The target is the aliphatic sulfonates import ATP-binding protein SsuB 1, from Pseudomonadota: MKIQIDEKSFEGRGVLGEIEFELEKGSPSVICGPSGCGKSTLLRLIAGLDEDFKGEISPRAGKVGFVFQEPQLLPWRSVRANIELVCNVDEACLIDGLLVEVGLEGQGDVMASKLSLGMARRVALARALVIKPEILILDEPFVSLDPKRAESLRKLTYNLISKHQLKALFVTHISQEAIQMGHQIHILGGQPSRIDKTIEVPMSADQRFNSTFVQTYLAENEALFAFS

The starting design is a 78-residue minibinder: MELLKLKMFQTENELLRMAGYTAILFVQKYLNTDDPEEKEEVKKDYEEKIEYQKEKHGGDDEHPVIIALREVKADVFQ

Predicted structure:
């Protein structure tokens, strides 16, 4: 998928300027930048939720799986019922297999109100995958988790994107998440926001989830993640 | 598609953006099913989600998030 955005405005105020990059299967991209710089606006354009912009996104996204900052579960419904919300009868047969993949085997009948935040986010990930999406879009999906649980979910998510050969786009303001998840990292800056730089992260999957490699990379590239 | 016309996707306001995320899952299911029973189930679940969100905002029917979610109900869940 080729993304070319020349301009996006709200009521005459420019939010996004020139942005150009590509999404490839099994090769996640990350959008990184300061709070309020239009990261979520960009996700909505790529997802086809907002078509009011100058530019072209080709091909248009087909089925889109969403992982939101808030899990958006129905607390009065079971894990299974929450996933059934987005799927048809034919897709419902995939639920138990996806629950195994996200580390929630046998939890289908648990009420969503009883889940920890980490478990709720794993349900949201299974919900996004059950429709067999062409693209997975994740908007700050690891926020407010303790470091160990965030790491576990990042590793799981990365491996699922590779296994399912998905196009994937992450939004985060956290440089460690960007390095671990992204094969390419696009740093937004300016007003209206544009790509200030693109960073290619040549780490293998094993290196991305090795603390020494990640910490060394962060230390050697600290200036690249300074947002101003 | 009605999603493209929803005010919550056309705004920079963070609370209305989060309301859009709440609505998107229900709207996608509603528009992608031909089964009248599934459509009705989605409408009921959406109405319950609105009430849940309203309680989070102090039961305020005039809260901008609640108004926006009810606009989606009127525009999409016919």
């Amino acid at each position: 998928m080729k993304i070319q955005i020349d301009e996006k405005s709200f009521e005459g105020r420019g939010v996004l300027g020139e942005i150009e990059f590509e999404l490839e299967k099994g090769s996640p991209s990350v959008i990184c930048g300061p709070s309020g710089c239009g990261k979520s606006t960009l996700l909505r354009l790529i997802a086809g939720l907002d078509e009011d912009f100058k530019g072209e996104i080709s091909p248009r996204a087909g089925k889109v799986g969403f992982v939101f900052q808030e899990p958006q579960l129905l607390p009065w419904r079971s894990v299974r019922a929450n996933i059934e919300l987005v799927c048809n009868v034919d897709e419902a047969c995939l639920i138990d297999g996806l629950l195994v993949e996200v580390g929630l085997e046998g939890q289908g009948d648990v009420m969503a109100s009883k889940l920890s935040l980490g478990m709720a986010r794993r349900v949201a990930l299974a919900r996004a995958l059950v429709i067999k999406p062409e693209i997975l879009i994740l908007d700050e999906p690891f926020v407010s988790l303790d470091p160990k649980r965030a790491e576990s979910l990042r590793k799981l998510t990365y491996n699922l994107i590779s296994k399912h050969q998905l196009k994937a786009l992450f939004v985060t303001h956290i440089s460690q998440e960007a390095i671990q998840m992204g094969h390419q990292i696009h740093i937004l800056g300016g007003q209206p926001s544009r790509i200030d730089k693109t960073i290619e992260v040549p780490m293998s999957a094993d290196q991305r989830f090795n603390s020494t490699f990640v910490q060394t990379y962060l230390a050697e590239n600290e200036a690249l993640f300074a947002f101003s | 598609m009605e999603l493209l016309k929803l005010k919550m996707f056309q705004t920079e306001n963070e609370l209305l953006r989060m309301a859009g995320y709440t609505a998107i899952l229900f709207v996608q299911k509603y528009l992608n099913t031909d089964d009248p029973e599934e459509k009705e189930e989605v409408k009921k679940d959406y109405e319950e989600k609105i009430e849940y969100q309203k309680e989070k905002h102090g039961g305020d029917d005039e809260h901008p998030v609640i108004i926006a979610l009810r606009e989606v109900k009127a525009d999409v869940f016919q």

The site on the target combines nonpolar side chains (Leu49, Phe66, Phe68, Leu85, Val86), charged ones (Arg44, Glu70, Arg127) and a loop bearing Leu74, Trp76 and Arg77. The binder meets it with an N-terminal loop and its first and second helices. All structures and binding outcomes here are computer predictions, not measurements. Each round mutates the best design so far, called the template, and is judged against it.

Round 1 combines Leu4Arg in the binder's loop with Tyr52Trp in its second helix, and predicted binding is about unchanged. Arg4 keeps the leucine's contact with target Leu49 and adds a salt bridge to Glu51, but lies near the like charge of Arg60. Trp52 loses the tyrosine's packing against target Pro75 and Trp76. The effects may cancel, and neither mutation is kept.

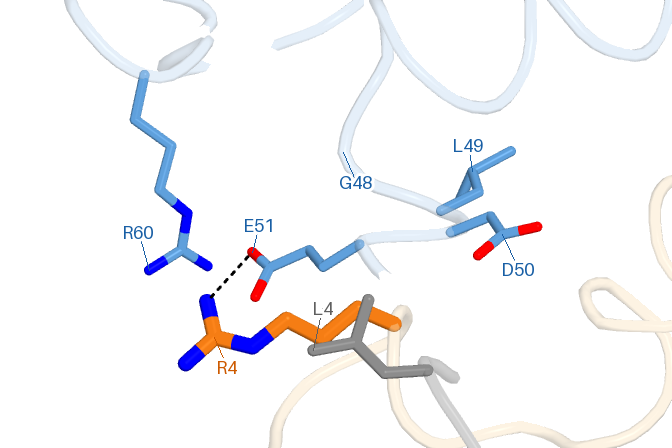
Leu4Arg beside target Leu49, Glu51 and Arg60, with the old side chain in gray, the new in orange and target residues in blue. Throughout, dashed lines are the polar contacts of just the one model drawn; some don't hold up in repeat predictions, and the text doesn't count them.

Round 2 makes Met18Arg in the first helix, which scores below the template and is dropped. The methionine only grazes target Glu70 and Gln72. With arginine the binder cannot be placed reliably, so no contacts are available to explain the loss.

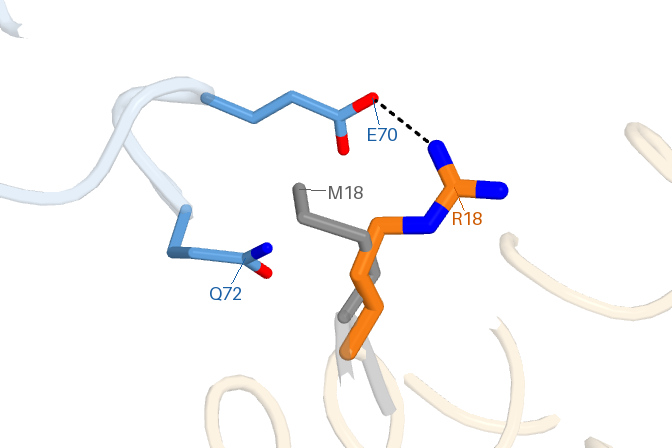
Met18Arg with target Glu70 and Gln72.

Round 3 makes Leu25Trp, also in the first helix, and is expected to hurt. Leu25 rests against target Phe68, Val86 and Arg127. The variant's position on the target is uncertain, leaving the cause open, and the template keeps leucine.

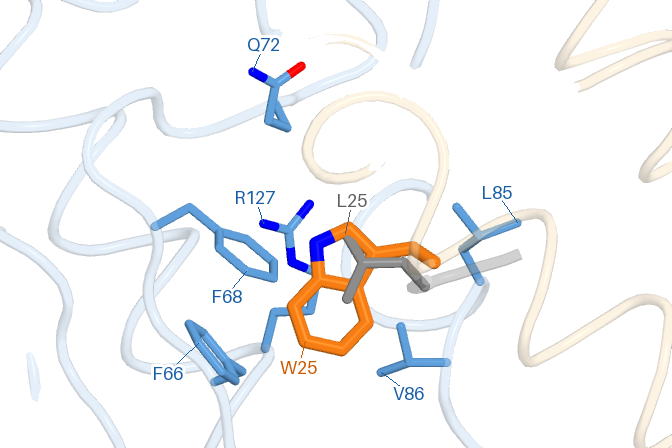
Leu25Trp among target Phe68, Leu85, Val86 and Arg127.

Round 4 pairs Ile24Tyr in the first helix with Glu48Asn in the second, for a predicted gain. Tyr24 touches target Leu49 but gives up the isoleucine's contacts with Phe66 and Phe68. Asn48 still lies against target Trp76, without the glutamate's hydrogen bond. Other binder residues may compensate: Tyr21 reaches target Phe66, Asp45 hydrogen-bonds to target Trp76, and Lys29 to the backbone of target Glu84. Both mutations are carried forward, though neither can be credited alone.

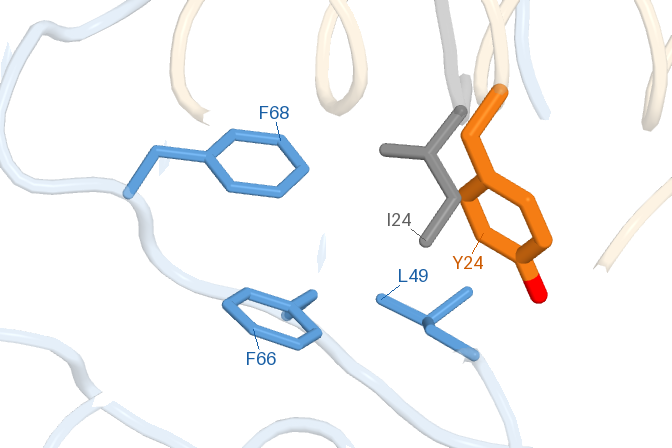
Ile24Tyr with target Leu49, Phe66 and Phe68.

Round 5 places Lys49Tyr in the second helix and scores far above the template. Both side chains lie against target Trp76, but an aromatic ring plausibly suits the indole better than a flexible, charged chain does. Elsewhere, binder Glu14 gains a salt bridge to target Arg44 as binder Phe9 lets go of that residue. Tyr49 joins the template.

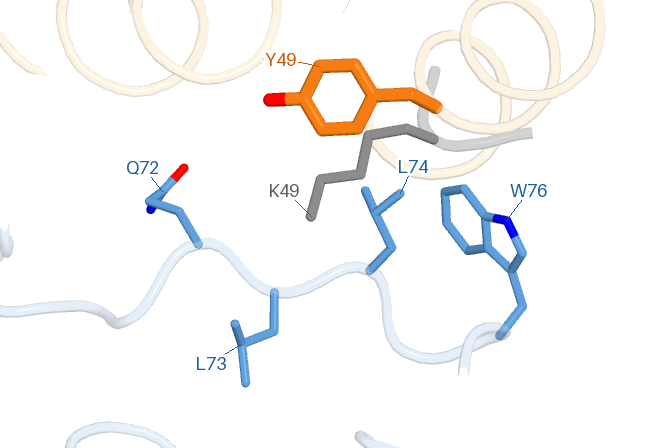
Lys49Tyr beside target Leu74 and Trp76.

Round 6 makes Glu14Tyr and Lys29Asn in the first helix, with a large predicted loss. Tyr14 trades the salt bridge to target Arg44 for a hydrogen bond to Glu70. Lys29 hydrogen-bonds to the target backbone at Glu84 and Cys87, whereas the shorter asparagine bonds at Leu85. Either lost charge could be responsible, and both mutations are discarded.

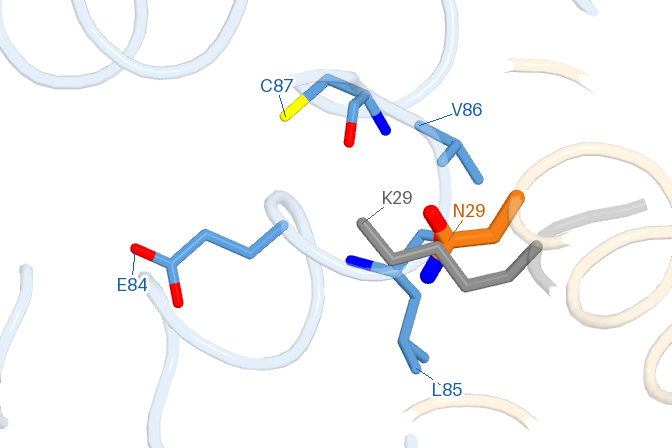
Lys29Asn with target Glu84, Leu85, Val86 and Cys87.

Round 7, Leu3Phe in the binder's loop, scores level with the template. Leucine only brushes target Gly48 and phenylalanine finds no lasting partner, so little seems at stake. Leucine stays.

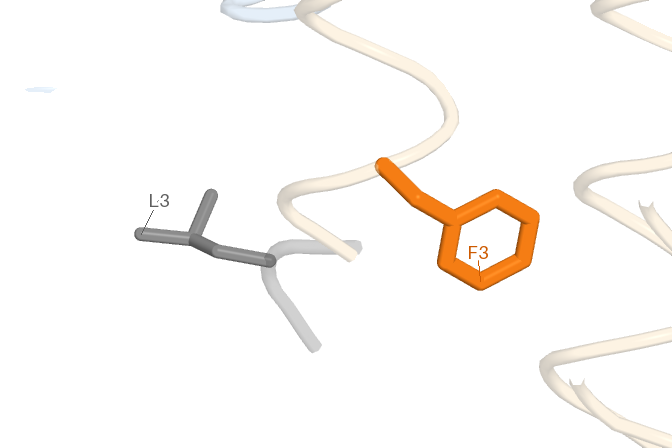
Leu3Phe, with the old binder overlaid on the new pose and no target residue near enough to draw.

Round 8 combines Tyr21Leu and Leu25Lys in the first helix, and the variant is expected to be a weaker binder. Leu21 retains target Phe68 but loses the tyrosine's contact with Phe66. Lys25 still lies along target Leu85 and Val86, while bringing a positive charge close to Arg127. Reduced aromatic packing and charge repulsion are both plausible costs. Neither mutation is kept.

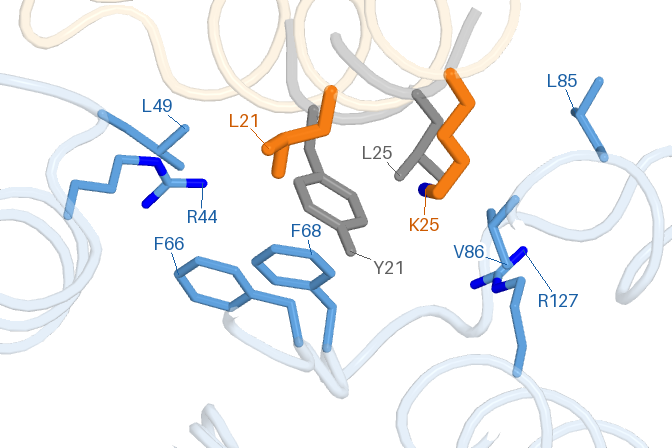
Tyr21Leu and Leu25Lys among target Phe66, Phe68, Leu85, Val86 and Arg127.

Round 9 makes Arg17Met in the first helix, with no clear predicted change. Arg17 hydrogen-bonds to target Thr41 but sits against the like-charged Arg44. Methionine removes both the bond and the repulsion, and reaches target Leu49, Phe66 and Phe68, while binder Glu14 loses its salt bridge. The trade appears even, and the template stands.

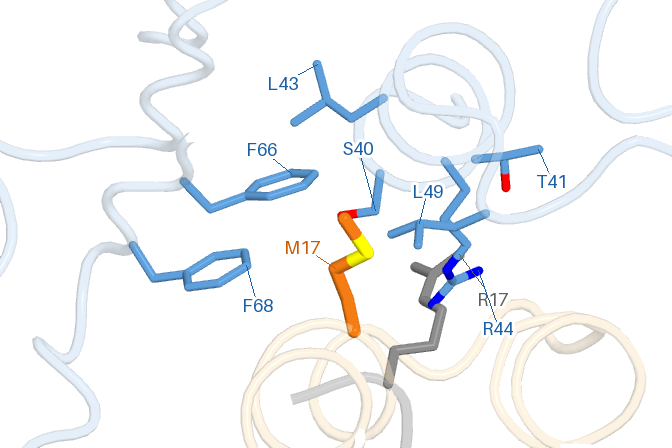
Arg17Met with target Thr41, Arg44, Leu49, Phe66 and Phe68.

Round 10, Tyr24Thr, is expected neither to help nor to hurt. Threonine loses the ring's contact with target Leu49 and forms no steady replacement, which suggests that this contact contributes little. Tyr24 remains.

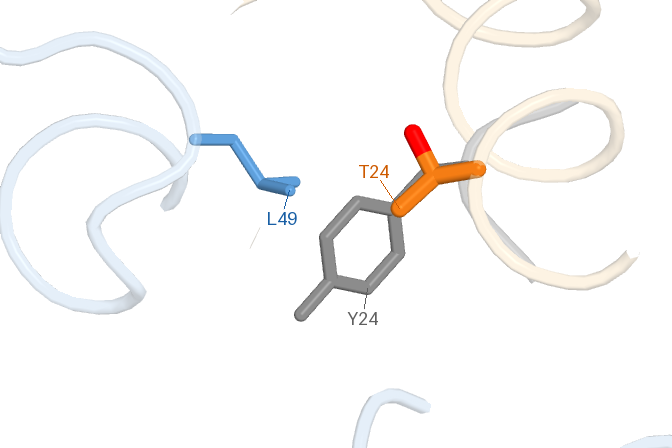
Tyr24Thr beside target Leu49.

Round 11 makes Lys29Gln, a predicted loss. Glutamine preserves the packing against target Leu85 but not the hydrogen bonds to the backbone of Glu84 and Cys87. Asparagine also lacks these in round 6, so lysine's reach and charged amine probably suit those carbonyls. Lysine is retained.

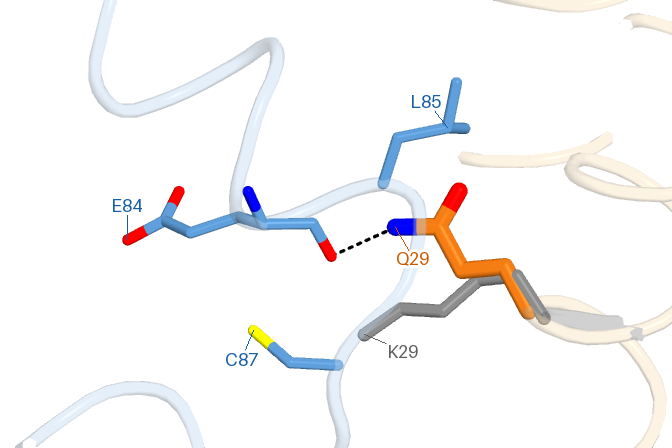
Lys29Gln with target Glu84, Leu85 and Cys87.

Round 12 applies Leu25Trp to the current template and scores above it. Leucine here touches target Leu85 and Val86; the broad indole keeps these and extends to Phe68, Gln72 and Arg127, probably filling the surface more completely. Trp25 is adopted. The same mutation scores worse in round 3, before Tyr24, Asn48 and Tyr49 are present, so a side chain's predicted value can depend on the rest of the binder.

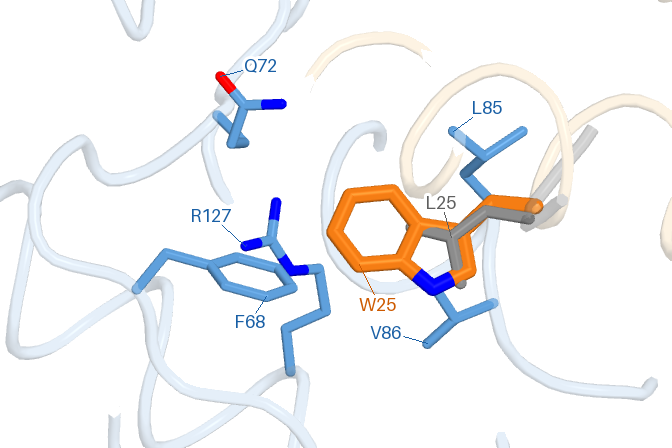
Leu25Trp among target Phe68, Gln72, Leu85, Val86 and Arg127.

Round 13 pairs Arg17Asn with Phe26Leu in the first helix and is expected to help. Asn17 hydrogen-bonds to target Arg44, where arginine presented a like charge, and binder Phe9 and Thr11 regain backbone hydrogen bonds with the same residue. Leu26 keeps target Leu85 but loses Leu74. A polar partner for Arg44 may matter more than charge removal alone, given the even result with methionine, but the two mutations are not tested separately. Both enter the template.

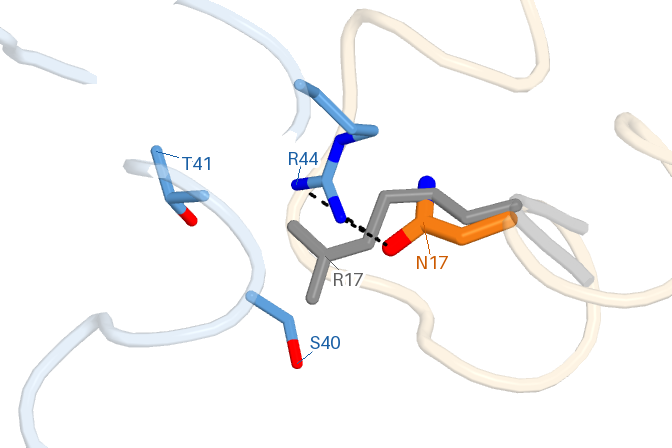
Arg17Asn with target Ser40, Thr41 and Arg44.

Round 14, Asn48Arg, leaves the prediction about where it was. Either side chain rests on target Trp76, suggesting some tolerance of length at this position. Asn48 stays.

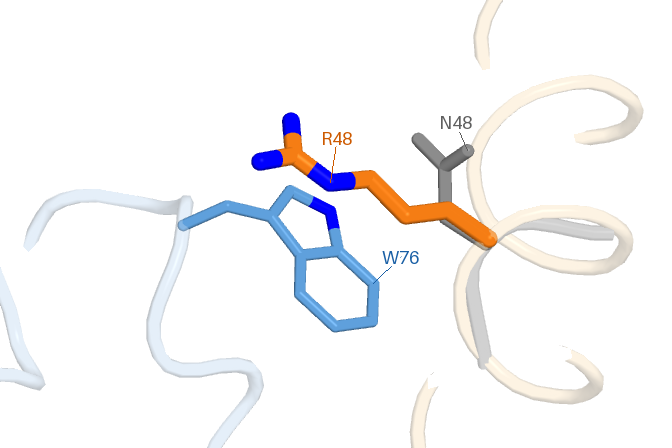
Asn48Arg beside target Trp76.

Round 15 makes Gln10Ile and Thr11Val in the binder's loop, and the pair scores below the template. Gln10 only skims target Phe10, Leu49 and Asp50, whereas Ile10 engages Arg44. Val11 preserves the threonine's backbone bond to target Arg44 and adds packing there and at Asp50. However, the binder shifts, its Lys5 losing a salt bridge to target Glu51 and its Leu3 leaving target Gly48. These losses may outweigh the new contacts, and the pair is dropped.

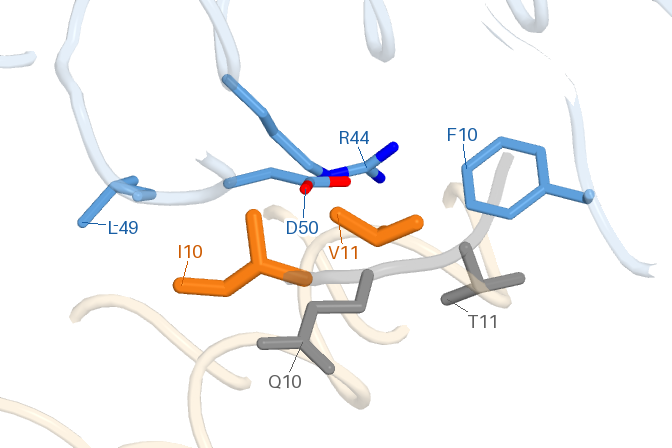
Gln10Ile and Thr11Val near target Phe10, Arg44, Leu49 and Asp50, with the old binder overlaid on the new pose.

Round 16 makes Gln10Ile alone, for a predicted loss. Isoleucine settles against target Asp50, but the same contacts of binder Leu3 and Lys5 disappear. A branched, nonpolar residue here may rearrange the loop, so even a residue with little direct contact can matter. Glutamine is kept.

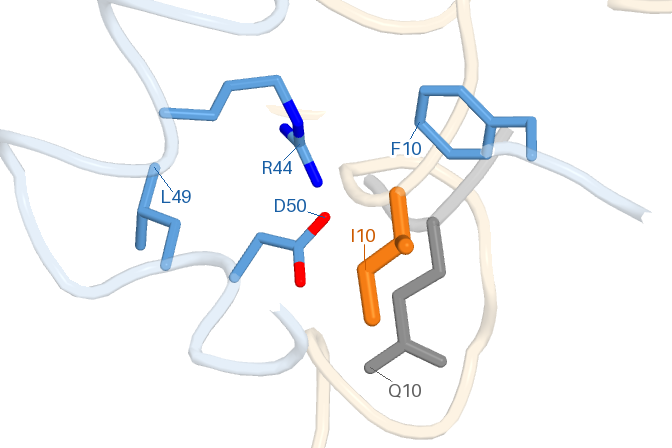
Gln10Ile with target Phe10, Arg44, Leu49 and Asp50.

Round 17 applies Leu3Phe to the current template, and predicted binding holds steady. Leu3 now rests on target Gly48, while phenylalanine has no stable contact, implying that this packing is dispensable. The template is unchanged.

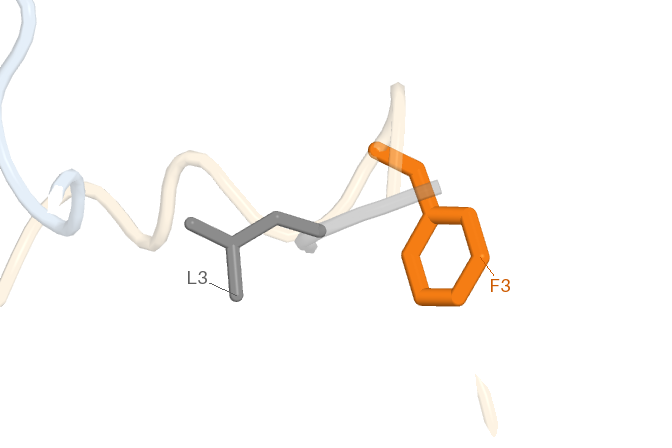
Leu3Phe, with the old binder superimposed on the new pose and no target residue within drawing range.

The best design is that of round 13, which carries Arg17Asn, Ile24Tyr, Leu25Trp, Phe26Leu, Glu48Asn and Lys49Tyr and is expected to be a far stronger binder than the start.

Its sequence is: MELLKLKMFQTENELLNMAGYTAYWLVQKYLNTDDPEEKEEVKKDYENYIEYQKEKHGGDDEHPVIIALREVKADVFQ

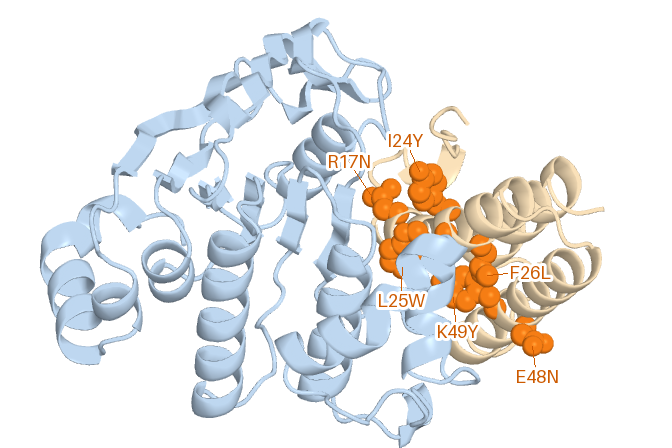
The whole final complex, with the target pale blue, the binder pale orange and side chains that differ from the start as orange spheres.

The predictions favor a first helix that covers the target's nonpolar surface with aromatic side chains: Tyr21 against target Leu49, Phe66 and Phe68, and, in the later template, Trp25 across Phe68, Leu85 and Val86. They favor lysine at binder position 29 for the target backbone at Glu84 and Cys87. On the second helix, Tyr49 against target Trp76 gives the largest predicted gain from a single mutation, with binder Asp45 bridging to target Arg77 nearby. Target Arg44 is met by the binder's loop backbone and a neutral, polar Asn17, which is favored together with Leu26.

Binder positions 3, 24 and 48 tolerate the single replacements tried. The predictions argue against an amide at 29, arginine at 18, isoleucine at 10, and leucine at 21 combined with lysine at 25.